Antibody variants against a bacterial HPt domain-containing protein

The target is a bacterial HPt domain-containing protein, whose residues appear without a prefix: MRSENSPRGDASSASGAGEQEQGQSAAARVWAQYRGMIFERLAAVETAATTMREASLTQEVRQEGVLEAHRLAGSLGMLGLQEGTRLAREIEHLLKEEPPASPDAPHRVAELAAALRVELEKGPA

The starting binder is an antibody Fv, with heavy (H:) and light (L:) chains each numbered sequentially: VH: EVKLVESGGGLVKPGGSLKLSCAASGFTFSDYSMSWVRQSPEKRLEWVAEVNVDGSNKYYPDTVTGRFTISRDNAKNILYLEMSSLRSEDTAMYYCTRRNLYDDGSLPFDYWGQGTLVTVSA VL: DILLTQSPASLSASVGETVTITCRASENLNGDLAWYQQKQGKSPQLLVYNAARLAEGVPSRFSGSGSDTQFSLKINTLQPEDFGTYYCQHYHFGSITFGGGTKLEIK

Folding the sequences together gives this model.
């Protein structure tokens, strides 16, 4: 059975308890909870991008990349990471196209995957 | 126990406005994206609004864009739906529902309220 | 927009029977399909997500299957409490559609 994804209480601990860094939003707190899963999915997307660029993409790796980009778009959308969501969706669409709609697709997917990593390393605002 | 309780439904004339509320308890409200889903008298389900965990991003289908506004107050654990320019086809039971993010990346609606009825008629 | 076509629209069955209802999608859902049960006068309740994973507390007589565009919900050995309407749903953040429903009635 899948476990609940919210292991902790709310922000009640922030008031009056001493000096605490400002700017912990609900998105930042939820990001910290899911960050590991998100970067694992990014790594799978990067694998698909790399193998496509190297002209060694198998159907299995392509399908995995599509699924992982799809799941990233959902998770990042929930967290309000709009640019990450856009990038993940674009990667998903490009990886789904078989055959690729453009000879530039391998380059474009690699470019989007790199941009997505940069975006996710920033985290939420 | 997760609990979602909608309120604010009622009878309104076409062109009118209404604001729905959903009181949440039994979970950390700000950890979850929230949605409104409506059910027509013909029993068809339609998603009508979604808001992310901190309220910064909001999503709507074309059928309600420009007329409905979703918002949330994470300090009070309340989800809202402001409806304007109401039409007869907006007549429905309106459900508050939450998404849960599972470890496989799935985002189903895991809990629904009991609904509040909105009737739009001349 | 993704379209979900459920069949049948209604179905009569007896307690103890096994039934299957289907949901066909207009495009690949990447497994983002859920099934909900709605009993008369109640709100929908999650039964299945990710095509085949049972929600917590759902009896094992329910099972989901399928991939891509073809999905099924199977109910083994129907119980009296299983009668009601069943909906499939494609869920994704910002992209959500429901099937038209299948009403399961006692024979």

All structures and binding effects described here are computed rather than measured.

How does the H:S33F/H:L101I variant fare against the target compared with the starting design, which serves as the baseline?

Prediction: It fares about equally. H:F33 packs against target M78, which the serine only grazed. H:I101 keeps the leucine's contacts with Y34, M37 and M78, adding S75, L79 and a backbone hydrogen bond to Y34. The binder shifts, however, and H:N52 and H:N57 lose contacts around G80 and Q82, possibly cancelling the gain. Neither change is kept.

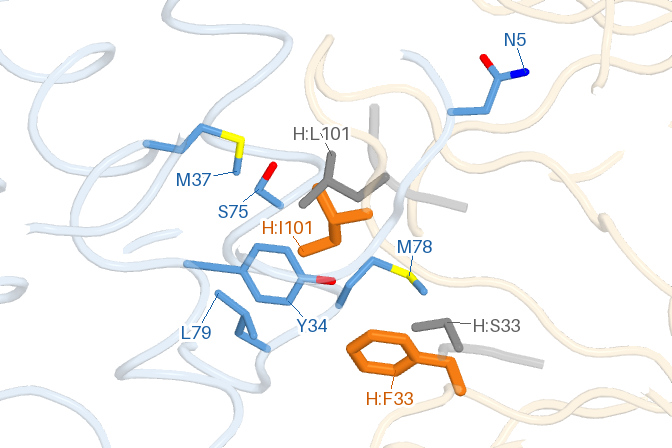
H:S33F/H:L101I is shown near target Y34, M37 and M78, with old side chains gray, new ones orange and target residues blue. Dashes in these pictures mark polar contacts in a single prediction; the text counts only contacts that most of the models share.

Following L:A55D/L:H92N, how does binding compare with the baseline?

Prediction: The variant binds worse. L:D55 forms salt bridges with target R2 and R8, where alanine had no stable contact. But L:N92 gives up the histidine's packing against H70 and A73, and neighboring L:F93 loses G74. The ring's packing may be worth more than charge pairs with the target's probably flexible N-terminus. The baseline stands.

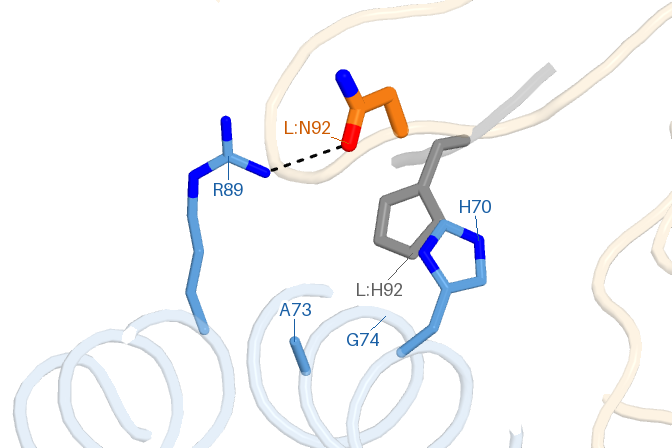
L:H92N is shown with target H70, A73, G74 and R89.

What is the binding outcome of H:S30G/H:L101K?

Prediction: A large reduction. Glycine removes the hydrogen bond from H:S30 to target R29. H:K101 hydrogen-bonds to Q33 and still lies against Y34, but loses M37 and M78. A charged side chain probably suits these methionines poorly, although either change could be responsible. Both are dropped.

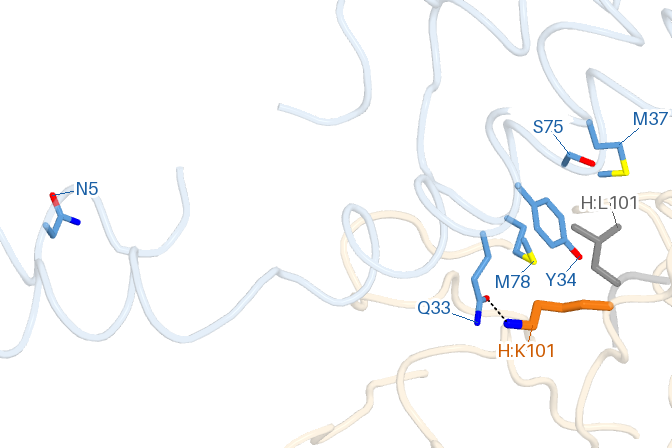
H:L101K is shown with target Q33, Y34, M37 and M78.

Will the target be bound less tightly after H:V53L/H:Y102F?

Prediction: Yes, less tightly. H:V53 rests against target A27 and makes a backbone-to-backbone hydrogen bond with M78. Leucine instead packs against A26, V30 and M78 without that bond, and H:N57 loses its bond to G80. The longer side chain may displace CDR-H2. H:F102 also loses the tyrosine's faint contact with M37. Neither change is kept.

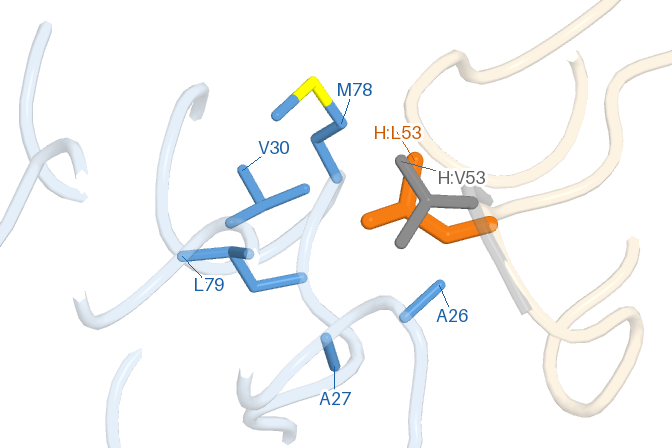
H:V53L is shown with target A26, A27, V30 and M78.

Does H:Y102T/L:D32R reduce the binder's affinity for the target?

Prediction: Yes, affinity seems to fall sharply. The complex cannot be modelled reliably, so its contacts are unknown. In the baseline, L:D32 hydrogen-bonds to target H70 and forms a salt bridge with R71, while H:Y102 only brushes M37. Repulsion between the new arginine and R71 is a plausible cause, though the changes are not separated. Both are discarded.

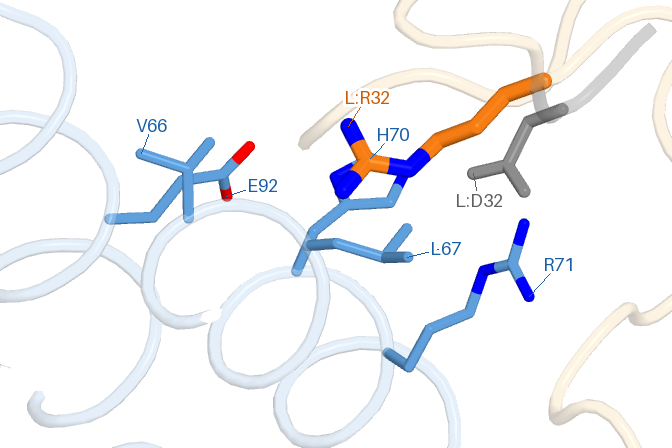
L:D32R is overlaid on the baseline pose near target H70, R71 and E92.

How does the H:L107Y variant fare compared with the baseline?

Prediction: It fares worse. Tyrosine keeps the leucine's contact with target G74 and adds M78, but the binder moves and H:N57 loses its hydrogen bond to the G80 backbone. The ring may be too bulky for such a close approach to the helix. Leucine stays.

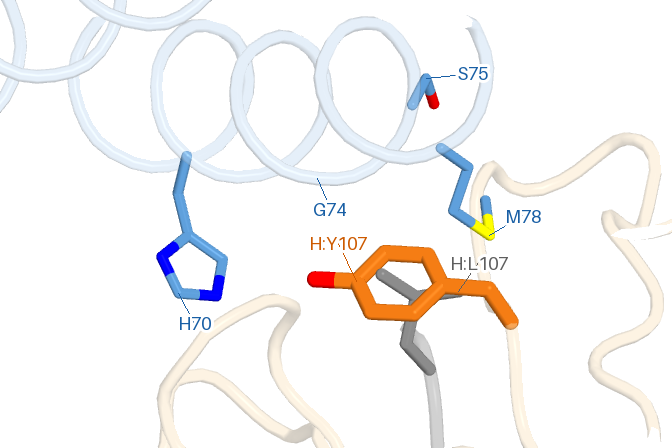
H:L107Y is shown with target H70, G74, S75 and M78.

Following H:S106H/L:F93Y, how does binding compare with the baseline?

Prediction: The variant binds comparably. H:H106 packs against target R71, which serine hardly reached, while L:N50 loses its hydrogen bond to that arginine, perhaps an even trade. L:Y93 reproduces the phenylalanine's contacts with G74, G77, M78 and R89, so its hydroxyl appears to add little. The baseline is unchanged.

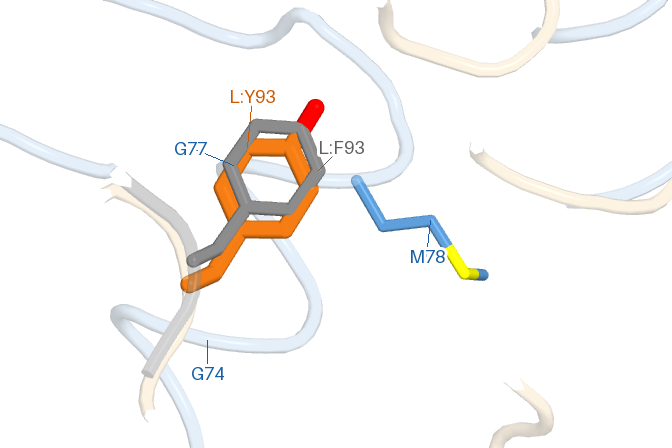
L:F93Y is shown with target G74, G77 and M78, with the baseline binder overlaid on the variant's pose.

What is the binding outcome of H:S56D?

Prediction: An improvement. Neither serine nor aspartate holds a stable contact with the target, so the effect seems indirect. The binder settles differently: H:V53 and H:D54 now pack against target A26, and H:D54 hydrogen-bonds to its backbone, although L:H92 loses A73. The aspartate may favor a better placement of CDR-H2. This variant becomes the baseline.

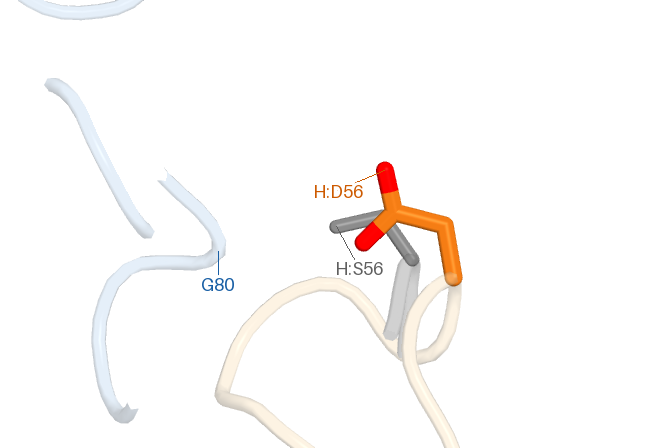
H:S56D is shown with target G80.

Will the target be bound less tightly after H:Y102W?

Prediction: Yes, less tightly. Tryptophan, like tyrosine, only skims target M37. The pose changes and H:D62 gains a salt bridge with target R2, so the contacts do not explain the decline. The change is dropped.

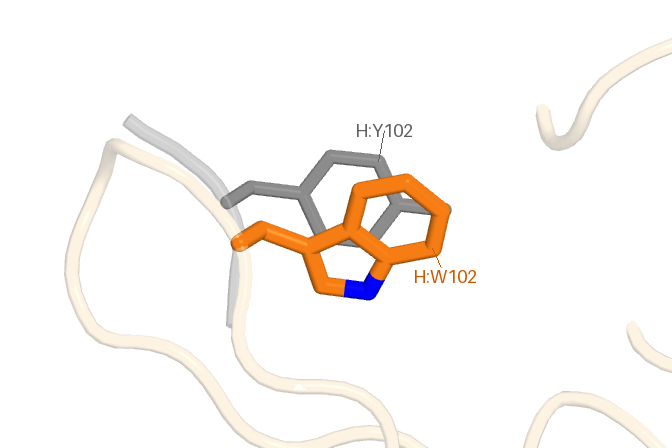
H:Y102W is shown with no target residue close enough to be drawn.

Does H:G105D/L:D32P reduce the binder's affinity for the target?

Prediction: Yes, affinity seems to decrease greatly, and no dependable bound structure emerges. Proline cannot replace the polar bonds from L:D32 to target H70 and R71, and it may distort CDR-L1. H:G105 lies at the edge of contact with R41 and R71, where aspartate could crowd the loop despite its complementary charge. Either change could be at fault, and neither is kept.

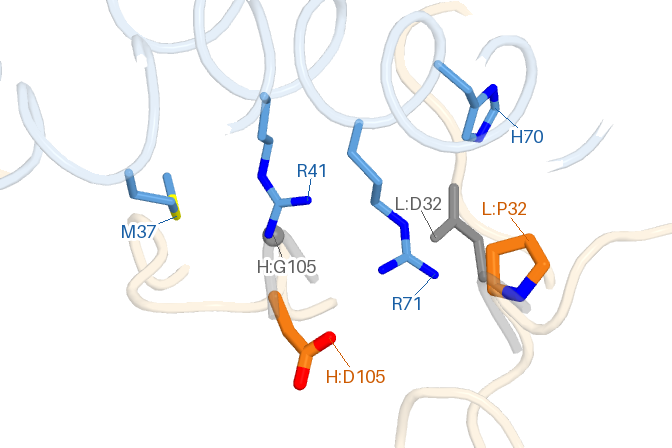
H:G105D/L:D32P is overlaid on the baseline pose near target M37, R41, H70 and R71.

How does the H:Y102R/L:N30M variant fare compared with the baseline?

Prediction: It fares better. L:M30 retains the asparagine's packing against target H70 and its backbone hydrogen bond to R71, and extends onto the nonpolar V66 and L67. H:V53 gains L79 as the binder adjusts, while H:R102, like the tyrosine, only grazes M37. The methionine's hydrophobic reach is a plausible explanation, but its contribution cannot be separated from the arginine's. Both changes join H:S56D in the baseline.

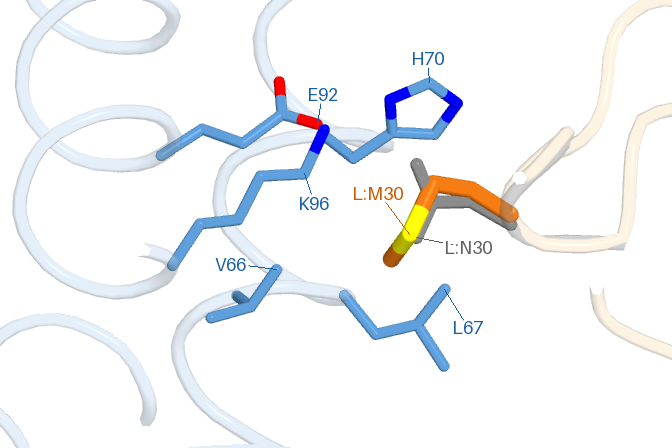
L:N30M is shown with target V66, L67 and H70, with the earlier binder overlaid on the variant's pose.

Following H:V53T/H:G55R, how does binding compare with the baseline?

Prediction: The variant binds far worse. Threonine resembles valine in shape, yet loses the packing against target A26, A27 and L79 and the backbone bond to M78, suggesting that a hydroxyl is unwelcome in this nonpolar spot. H:R55 hydrogen-bonds to the A11 backbone, where glycine had no lasting contact, but H:D54 loses its bond to A27. Replacing the glycine may also disturb the loop. Both changes are discarded.

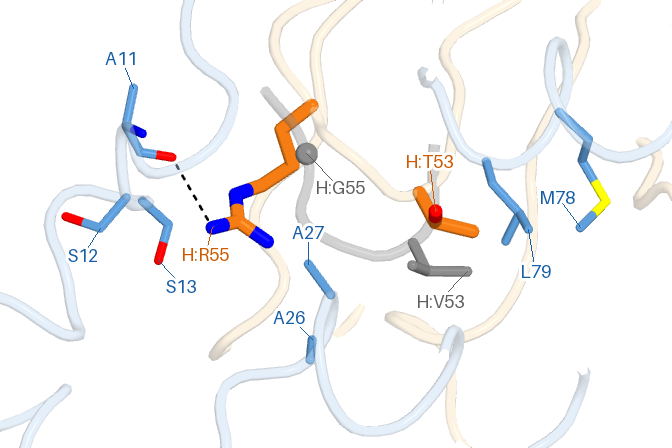
H:V53T/H:G55R is shown with target A11, A26, A27, M78 and L79.

What is the binding outcome of H:Y59E/H:R102K?

Prediction: A reduction. H:E59 loses the tyrosine's marginal contacts with target R2 and G77, H:K102 brushes M37 as arginine did, and H:D54 gains packing against A27. These small differences offer no clear explanation. The baseline stands.

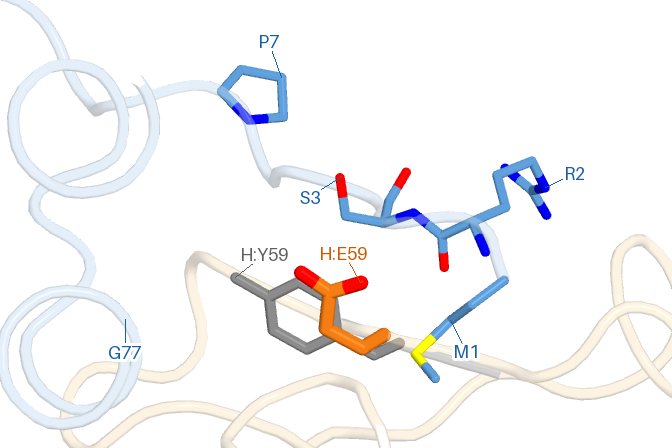
H:Y59E is shown with target M1, R2, P7 and G77.

Will the target be bound less tightly after H:D104W/L:S95P?

Prediction: Yes, far less tightly, and the binder cannot be placed with confidence. In the baseline, H:D104 makes backbone hydrogen bonds to target R41 and R71, while L:S95 scarcely meets M1. Tryptophan adds bulk and removes a negative charge near the arginines, and proline may reshape CDR-L3. Either could account for the loss, and neither is kept.

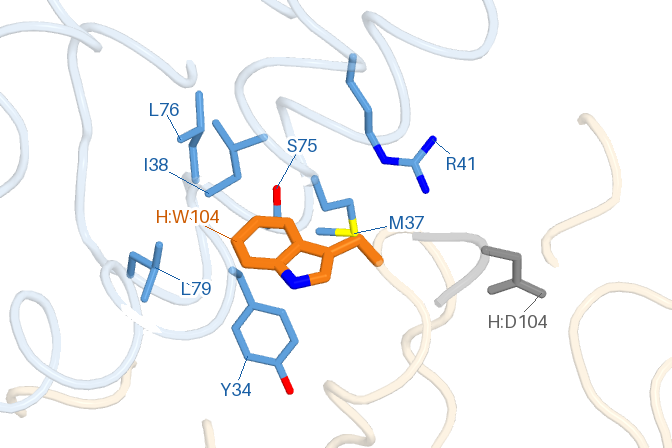
H:D104W is overlaid on the baseline pose near target Y34, M37, R41 and S75.

Does L:D32M reduce the binder's affinity for the target?

Prediction: Yes, affinity seems to drop steeply, with no reliable model of the complex. Uncharged methionine cannot reproduce the aspartate's salt bridge with target R71 and is a poor hydrogen-bond partner for H70. Because this change comes alone, it is the clearest sign that L:D32 matters. Aspartate stays.

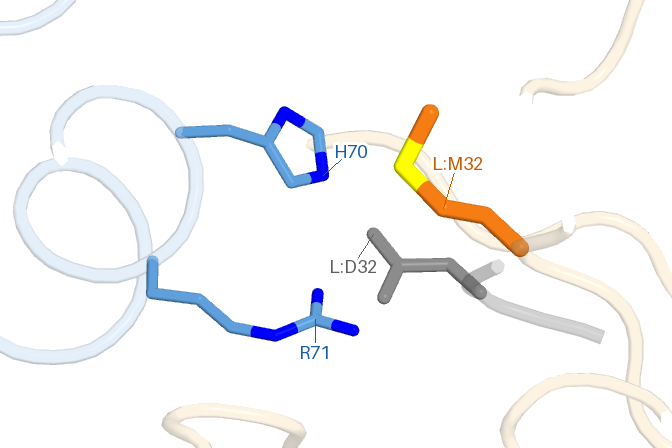
L:D32M is overlaid on the baseline pose beside target H70 and R71.

The best design overall carries H:S56D/H:Y102R/L:N30M, has a confidently modelled interface and is predicted to bind far better than the start: VH: EVKLVESGGGLVKPGGSLKLSCAASGFTFSDYSMSWVRQSPEKRLEWVAEVNVDGDNKYYPDTVTGRFTISRDNAKNILYLEMSSLRSEDTAMYYCTRRNLRDDGSLPFDYWGQGTLVTVSA VL: DILLTQSPASLSASVGETVTITCRASENLMGDLAWYQQKQGKSPQLLVYNAARLAEGVPSRFSGSGSDTQFSLKINTLQPEDFGTYYCQHYHFGSITFGGGTKLEIK

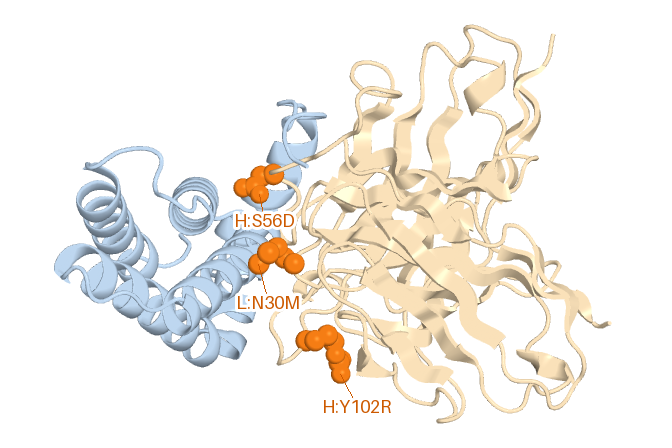
The final complex is shown with the target pale blue, the binder pale orange and the side chains that differ from the start as orange spheres.

Against this target, the predictions favor polar anchors around a closely fitted nonpolar center. Aspartate at L:32 pairs with target H70 and R71, and every variant replacing it is predicted to bind far worse. H:S30 and H:D31 engage R29, while H:D103 and H:D104 make backbone bonds to R41. Around target M78 and its neighbors, the favored residues are valine at H:53, leucine or perhaps isoleucine at H:101, leucine at H:107, and phenylalanine or tyrosine at L:93, with histidine beside it at L:92.

The predictions also favor aspartate at H:56, apparently for its effect on CDR-H2, and methionine at L:30, reaching target V66 and L67, in combination with arginine at H:102. They argue against tyrosine at H:107 and tryptophan at H:102. On the less certain evidence of paired changes, they also discourage a larger or polar residue at H:53, a charge at H:101, bulk at H:104 and prolines in the light-chain loops. New contacts with the target's N-terminal stretch bring no predicted gain in these variants.